A tryptophan, sharing a strand with a phenylalanine and lying beside a loop that carries leucine and tyrosine, marked the binding site on the DUF1874 domain-containing protein of Methylovulum psychrotolerans. Its partner was a 73-residue minibinder. All structures and binding effects described here were computed, and none was measured.

Target sequence: MCAQKPLTYIINSPILTNYGIWSFDGPLSVEAAKTFLADSFISAVGHTATAQFLSQLLGISISANRVQITLAPGDRALVLCLKTRLQEGRVLNAEEMAVIPYEIGLITRRQ

Starting binder: GTKYVEVELNGIEIKIEYEKDDDRERFTIHIDPSSGKEPRFRLSDDDDYSYFPDDYGHFRISFRFLRKAIARA

This is the structural model for those sequences.
């Protein structure tokens, strides 16, 4: 029996959601990220400005969606990782985000 | 190269394998209770940390934490 199709997420904070075996890979190119999201995905990006930035960066419509997620074994999440520390509580608009160094990472729950 | 780190805090065991090849990095992270019933607990370095939220059971482990743990190995 095939395992259920794994879910794919896009998120803006690297979160491991339970005990298990996890992989964290990076950096991914924009092209690799676009391919990863080409089928279907669930947004858990909590701020509109972040979702706008990612939509422009990846050429894919990504909505803001403030949800808590749980990754089951096999699930994966593409993660926007900012390389610059932000002041606590700071919310950036899309133009401000565009000038901040970033990397795209991939979280996979293996078990 | 490949590096390996083990950390245990308050009933949580974290094992981290790190591989870097050219520009690509991979962390393989094993998170297990080390004994019996797990207490809820927060891990931290600098400004990032991991914990189990009461309602959701999430760990929060930052990329900065992973890199710092490996650098000390």
């Amino acid at each position: 029996m095939c395992a259920q199709k794994p879910l794919t997420y896009i998120i803006n904070s690297p979160i491991l959601t339970n005990y298990g075996i996890w992989s964290f890979d990076g950096p991914l190119s924009v092209e690799a990220a676009k391919t990863f999201l080409a089928d279907s995905f669930i947004s858990a990006v909590g701020h509109t400005a972040t979702a706008q930035f990612l939509s422009q960066l990846l050429g894919i419509s990504i909505s803001a969606n403030r949800v808590q997620i749980t990754l089951a074994p096999g699930d994966r999440a593409l993660v926007l990782c900012l390389k610059t520390r932000l002041q606590e509580g700071r919310v950036l608009n899309a133009e401000e985000m565009a000038v901040i160094p970033y990397e795209i990472g991939l979280i996979t729950r293996r078990q | 190269g490949t590096k390996y780190v083990e950390v245990e805090l308050n009933g949580i065991e974290i094992k981290i394998e790190y591989e870097k090849d050219d520009d690509r990095e991979r962390f393989t992270i094993h998170i297990d209770p080390s004994s019996g019933k797990e207490p809820r607990f927060r891990l931290s370095d600098d400004d990032d940390y991991s914990y189990f939220p009461d309602d959701y059971g999430h760990f929060r482990i930052s990329f900065r934490f992973l890199r710092k743990a490996i650098a000390r190995a």

The binder's third strand paired with the target strand from Gly20 to Gly26, and its helix rested against target Phe24. Each mutant was built on the best design so far, called the working design. Residues belong to the binder unless marked as the target's.

The first mutant was Glu25→Ile/Phe63→Tyr. Glu25, in the third strand, shared a backbone hydrogen bond with target Gly26, and Phe63, in the helix, lay against target Phe24. Predicted affinity decreased sharply. Both new residues kept those contacts, leaving the loss unexplained, and the starting design remained the working design.

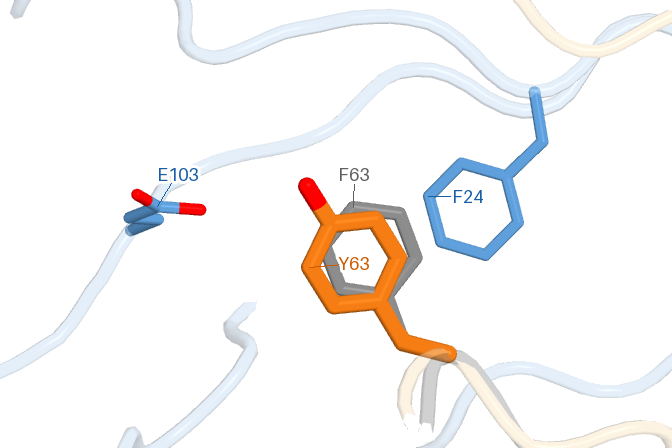
Phe63→Tyr near target Phe24 and Glu103, with the old side chain gray, the new one orange and target residues blue. These views use one predicted model apiece and draw its polar contacts as dashes; some don't hold up in repeat predictions, and the text doesn't count them.

Phe52→Trp/Gly57→Ile altered loop positions: Phe52 had no lasting target contact, and Gly57 only grazed target Thr17 and Asn18. Predicted affinity was essentially unchanged. In a shifted pose, Trp52 met target Ile15 and Ile57 met target Tyr19, but the added nonpolar contact brought no net benefit, and neither change was kept.

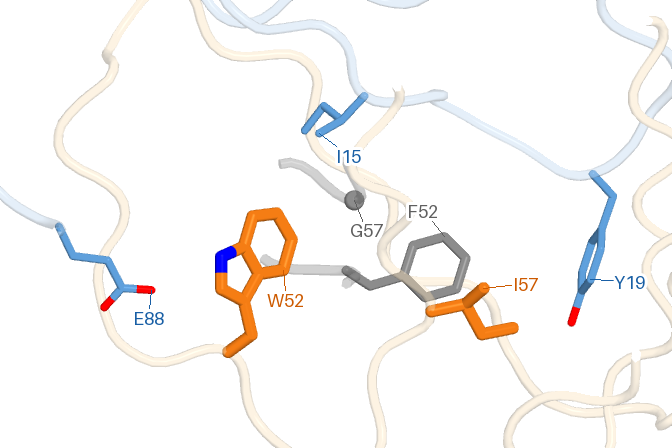
Gly57→Ile/Phe52→Trp with target Ile15, Tyr19 and Glu88, the old binder overlaid on the new pose.

Thr28→Ile replaced a third-strand residue that brushed target Ile21, Trp22 and Ser23. The change left predicted affinity about level and was set aside. Isoleucine made similarly faint contact, now also with target Arg110, suggesting that this side chain contributed little to the interface.

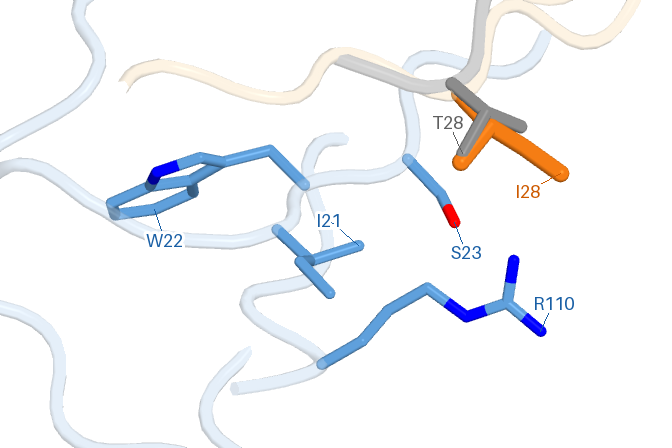
Thr28→Ile beside target Ile21, Trp22, Ser23 and Arg110.

In Pro33→Trp/Tyr56→Gln, the original loop residues leaned on target Tyr19 and Gln68, respectively. Predicted affinity held steady. Trp33 still met the tyrosine, while Gln56 nearly lost contact with the glutamine. Either both changes mattered little or they offset each other, and the working design stayed as it was.

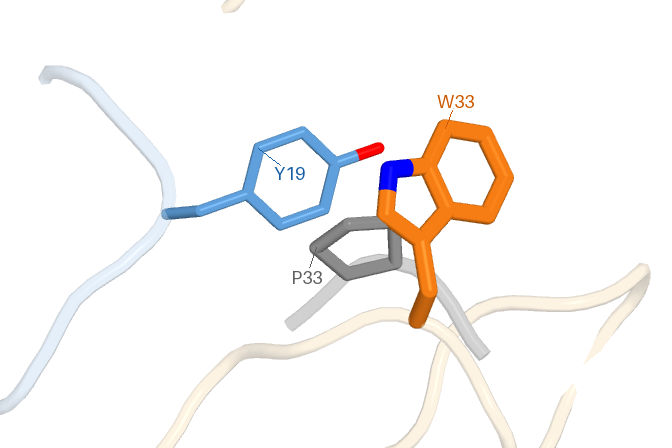
Pro33→Trp next to target Tyr19.

Next came Glu25→Thr/His58→Leu. Glu25 paired with target Gly26, while the loop residue His58 touched target Thr17 and hydrogen-bonded to the backbone of target Ile69. A large decrease in predicted affinity ruled the mutant out. Thr25 kept its backbone bond, but the pose shifted, Leu58 moved to target Ile15, and Arg60 and Ile61 lost hold of target Ser13 and Leu16. Leucine could not replace the histidine's hydrogen bond, though losing the glutamate may also have mattered.

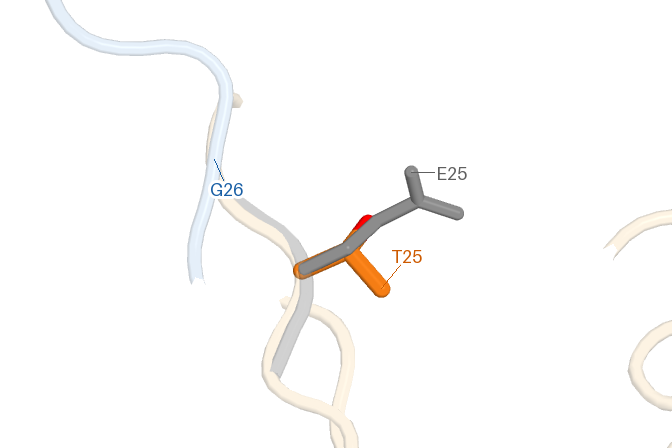
Glu25→Thr beside target Gly26.

Phe27→Met/Phe63→Trp changed two rings that lay against target Phe24, with Phe27 also bonded to its backbone. Predicted affinity hardly moved, and the pair was not retained. Met27 kept only the backbone bond, whereas Trp63 covered target Pro14 as well as Phe24. The larger ring may have made up for the contact lost at position 27.

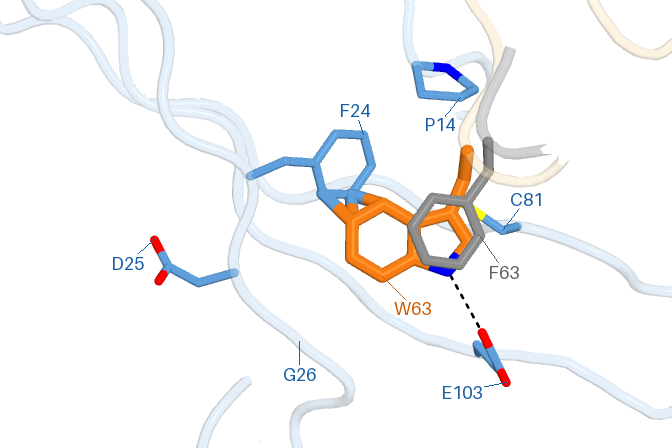
Phe63→Trp among target Pro14, Phe24, Asp25, Gly26, Cys81 and Glu103.

Leu66→Lys changed a helix residue that also rested on target Phe24. Predicted affinity decreased steeply, and the change was dropped. The binder could no longer be placed reliably, probably because a charged amine was costly to bury where leucine had met an aromatic ring.

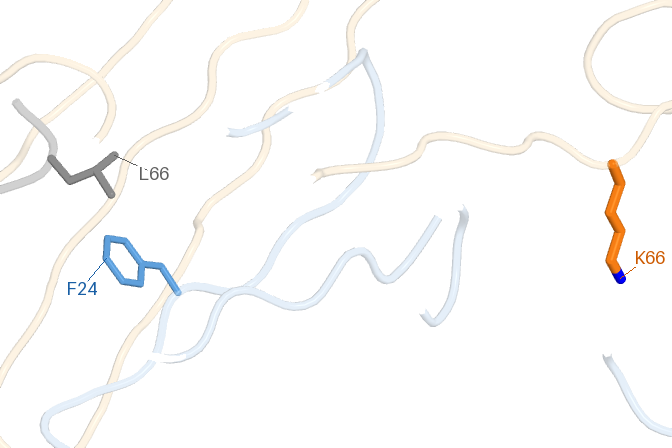
Leu66→Lys near target Phe24, the mutant overlaid on the earlier pose.

Ile29→Phe fell in the middle of the third strand, where isoleucine touched target Leu16 and shared a backbone hydrogen bond with target Trp22. Predicted affinity increased, making this the working design. Phe29 preserved both interactions and also pressed against the tryptophan. Its flat ring apparently filled this hydrophobic patch better without upsetting the strand pairing.

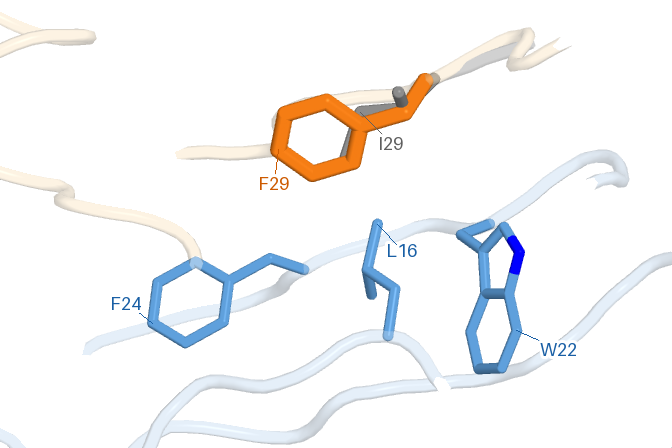
Ile29→Phe with target Leu16, Trp22 and Phe24.

Phe27→Met/Phe29→Gln/Phe63→Ser replaced rings that together covered target Pro14, Leu16, Trp22, Phe24 and Cys81. The decrease in predicted affinity was large, and the mutant was discarded. No dependable binding mode emerged. Met27 had been tolerated alongside Trp63, so the polar residues at 29 and 63 were the likelier cause, although neither was tested alone.

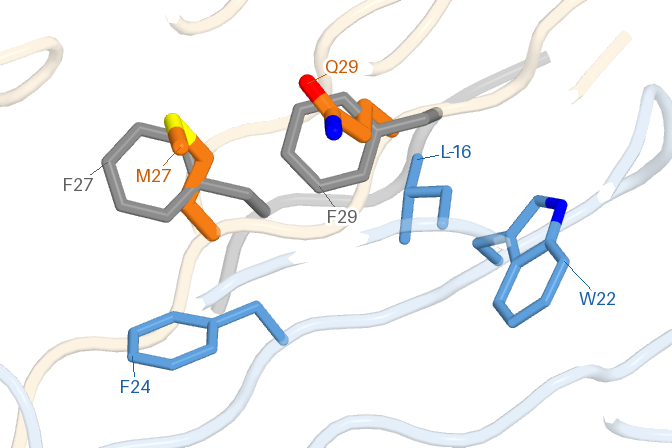
Phe29→Gln/Phe27→Met near target Leu16, Trp22 and Phe24, the mutant overlaid on the earlier pose.

The following mutant was Phe29→Trp/Pro33→Ala/His58→Met. Phe29 lay on target Leu16 and Trp22, Pro33 on target Tyr19, and His58 on target Thr17, with its bond to target Ile69. Predicted affinity decreased, so none of the changes was kept. Trp29 reached target Ile15, Trp22, Ser23 and Phe24 and hydrogen-bonded to target Thr17, but left the leucine. Ala33 stayed on the tyrosine, and Met58 lost steady contact. An oversized ring at 29 or the missing histidine could each have been responsible.

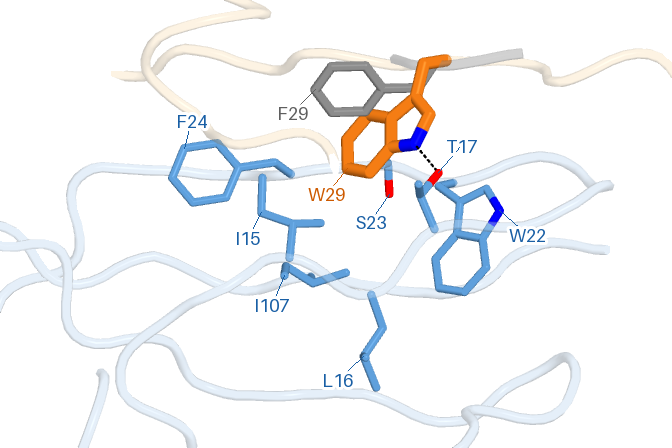
Phe29→Trp among target Ile15, Leu16, Thr17, Trp22, Ser23, Phe24 and Ile107.

Phe27→Asn/Tyr56→Gln/Phe63→Arg involved the ring on target Phe24, the loop tyrosine on target Gln68, and the helix ring on target Pro14, Phe24 and Cys81. Predicted affinity decreased greatly, and the working design stood. The modelled complex became too uncertain to assign contacts. Since Gln56 had been tolerated earlier, the polar and charged replacements around target Phe24 seemed the more probable cause.

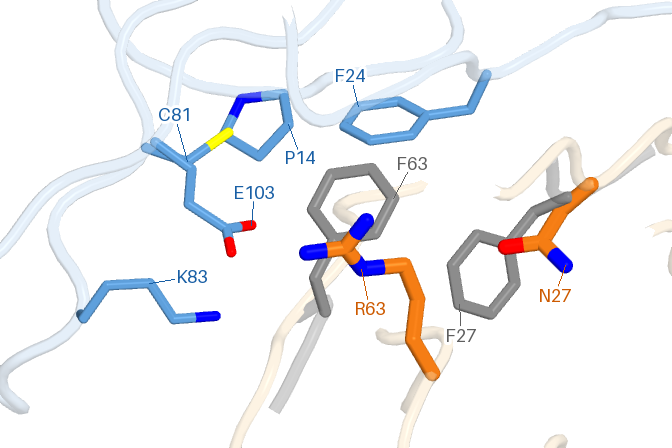
Phe27→Asn/Phe63→Arg with target Pro14, Phe24, Cys81, Lys83 and Glu103.

Pro33→Lys/Asp47→Leu changed loop residues that rested on target Tyr19 and skimmed target Arg85, respectively. An increase in predicted affinity carried both into the working design. Lys33 still lay against the tyrosine, as lysine's long aliphatic stem allows, and Leu47 had no stable target contact. Elsewhere, Arg26 gained contact with target Ser23, and Pro39 with target Asn18. The loops may have settled more favorably, but neither change could be credited alone.

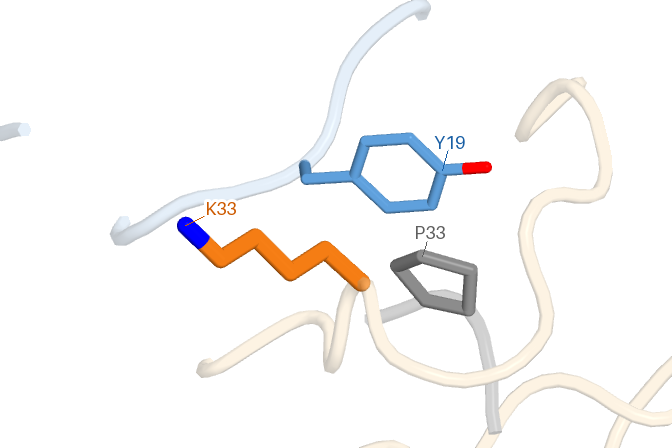
Pro33→Lys against target Tyr19.

Asp23→His/Glu25→Met/Asp55→Gln replaced acidic residues. Asp23 grazed target Gly26 and Pro27, Glu25 paired with target Gly26, and Asp55 touched the like-charged target Glu88. Predicted affinity decreased markedly, and the mutant was rejected. It had no well-defined position on the target. Any relief of repulsion at 55 was apparently outweighed, and this was another poor result involving Glu25.

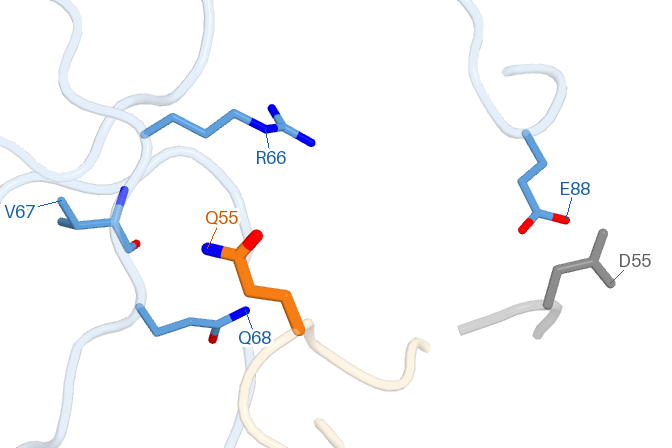
Asp55→Gln near target Arg66, Val67, Gln68 and Glu88, the mutant overlaid on the earlier pose.

Phe29→Leu/Leu43→Ala shrank Phe29, on target Leu16 and Trp22, along with Leu43. By now this fourth-strand leucine bonded to the backbone of target Pro14 and touched target Pro14, Leu16 and Phe24. Predicted affinity decreased, and the larger residues were retained. Leu29 kept only its backbone bond, Ala43 lost steady contact, and the pose shifted, breaking the backbone bond between Phe41 and target Leu16. The smaller side chains probably left the hydrophobic patch underfilled.

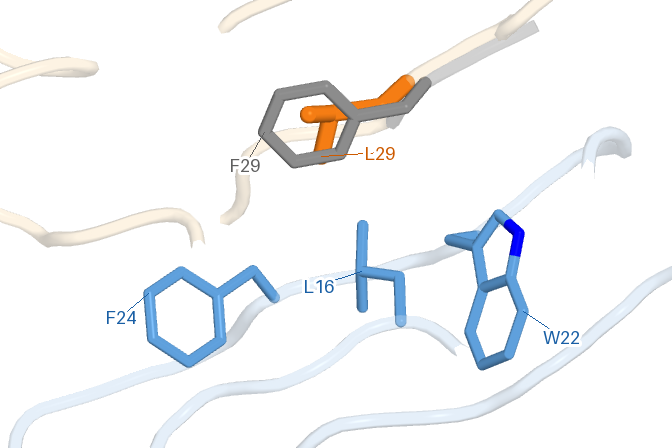
Phe29→Leu with target Leu16, Trp22 and Phe24.

In Asp23→Asn/Phe27→Tyr/Tyr49→Trp, Asp23 had skimmed target Gly26 and Pro27, Phe27 had bonded to the backbone of target Phe24, and the loop residue Tyr49 had touched and hydrogen-bonded to target Arg85. The mutant showed decreased predicted affinity and went no further. Asn23 remained peripheral and Tyr27 added contact with target Phe24, but Trp49 scarcely reached the arginine. The pose also shifted, pulling Pro39 off target Asn18 and Tyr19. These losses may have outweighed the gain at 27.

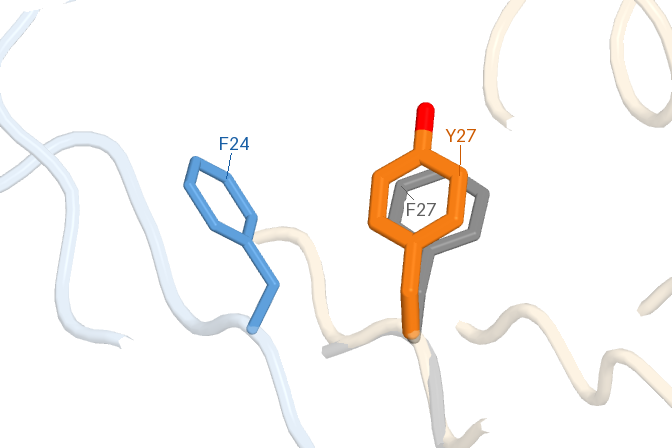
Phe27→Tyr beside target Phe24.

Arg24→Ile/Ile31→Met/His58→Trp spanned the interface. Arg24, in the third strand, brushed target Gly26 and Pro27. Ile31, just past that strand, touched target Leu16, Tyr19 and Trp22 and bonded to the backbone of target Gly20, while His58 now lay on target Ile15. Predicted affinity increased, and all three changes joined the working design. Ile24 settled against the glycine, Met31 kept the old contacts, and Trp58 covered target Ile15 and Thr17. Ile12 also reached target Tyr19. Broader nonpolar coverage plausibly helped, though the individual contributions were unresolved.

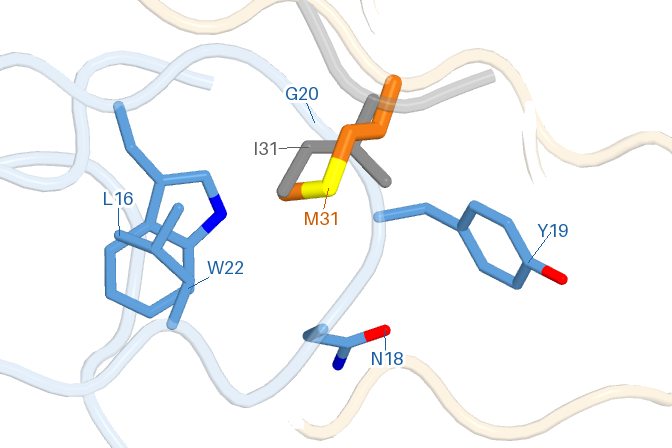
Ile31→Met among target Leu16, Asn18, Tyr19, Gly20 and Trp22.

Arg42→Ile/Tyr49→Glu replaced a fourth-strand arginine lying along target Ile15 and a tyrosine that no longer held any steady target contact. Predicted affinity decreased by a wide margin, and both changes were dropped. Ile42 formed a backbone bond with target Ile15 in a shifted pose, while Glu49 found no partner. The bond between Phe41 and target Leu16 was lost, suggesting that the fourth strand had slipped into a poorer alignment.

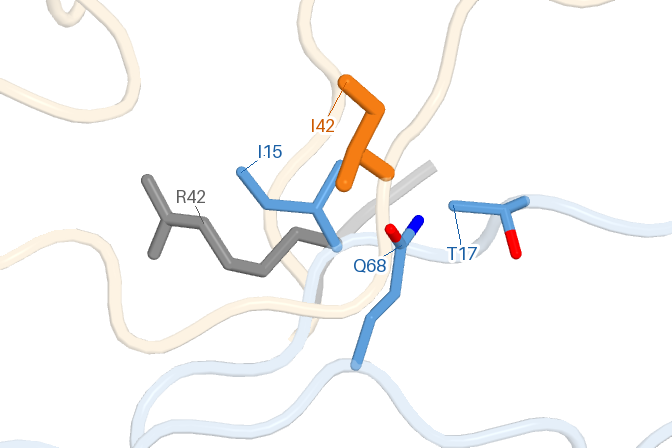
Arg42→Ile with target Ile15, Thr17 and Gln68, the old binder overlaid on the new pose.

With Glu25→Leu/Lys33→Val, the residues replaced were the backbone partner of target Gly26 and the lysine on target Tyr19. Again predicted affinity decreased sharply, leaving the working design in place. No trustworthy arrangement of the complex was found. Position 33 had accepted very different side chains, so suspicion fell on Glu25, although its backbone contact did not explain why the side chain should matter.

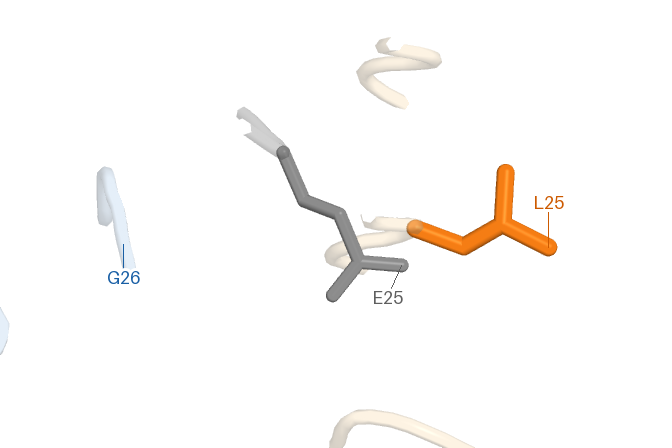
Glu25→Leu near target Gly26, the mutant overlaid on the earlier pose.

Arg26→Pro/Phe41→Tyr touched both pairing strands. Arg26 lay against target Ser23 and Asp25, forming a salt bridge with the aspartate despite nearby target Arg110. Phe41 touched target Leu16 and bonded to its backbone. A severe decrease in predicted affinity excluded the mutant, and its pose could not be established. Proline lacks both the charge and a backbone amide hydrogen, so it probably cost the salt bridge and distorted the strand, though the hydroxyl of Tyr41 may have contributed.

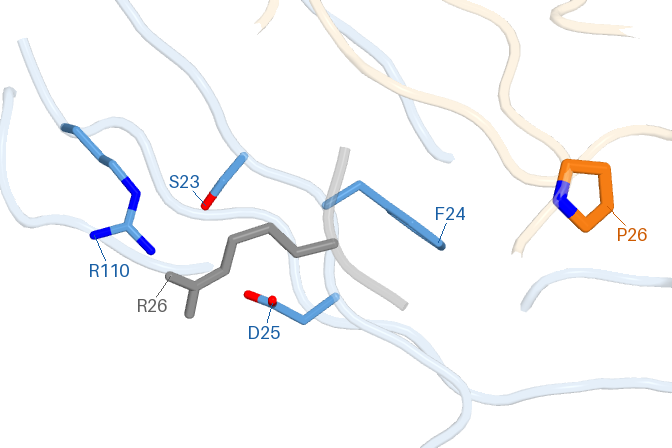
Arg26→Pro near target Ser23, Phe24, Asp25 and Arg110, the mutant overlaid on the earlier pose.

The best design overall carried Arg24→Ile/Ile29→Phe/Ile31→Met/Pro33→Lys/Asp47→Leu/His58→Trp. Its predicted affinity was far above that of the starting binder, and its interface was modelled with confidence.

Final binder: GTKYVEVELNGIEIKIEYEKDDDIERFTFHMDKSSGKEPRFRLSDDLDYSYFPDDYGWFRISFRFLRKAIARA

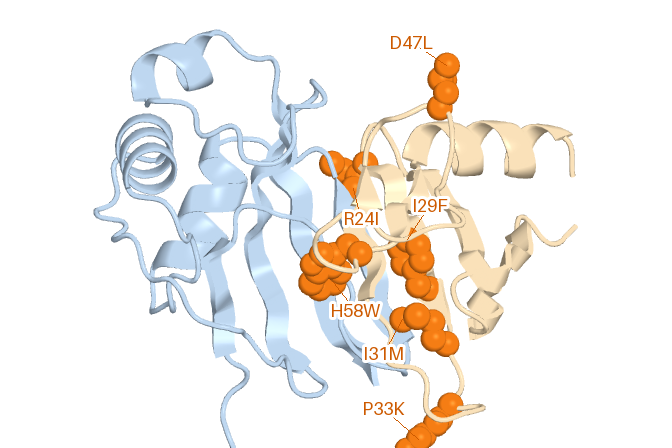
The whole final complex, with the target pale blue, the binder pale orange and side chains that differ from the start as orange spheres.

The predictions favored a binder that paired backbone to backbone with both sides of the site: positions 25, 27, 29 and 31 with target Gly26, Phe24, Trp22 and Gly20, and positions 41 and 43 with target Leu16 and Pro14. Between these, target Leu16, Trp22 and Phe24 called for substantial hydrophobic side chains. Phenylalanine at 29 was the only gain traced to a single change, and it was supported by Met31, Phe41, Leu43 and an aromatic ring at 63. Around the rim, the best model placed Ile24 on target Gly26, Lys33 on target Tyr19, and Arg42 and Trp58 on target Ile15. Its salt bridges joined Arg26, Asp45 and Asp46 to target Asp25, Lys83 and Arg85, respectively.

The predictions disfavored charge at 66 and, with less certainty because the changes came in groups, polar residues at 27, 29 and 63, smaller side chains at 29 and 43, and proline in the pairing strand. They also favored keeping Glu25, since every mutant lacking it fared much worse, although it was never changed alone. Added contact by itself, as with Trp52 and Ile57, did not ensure an increase in predicted affinity.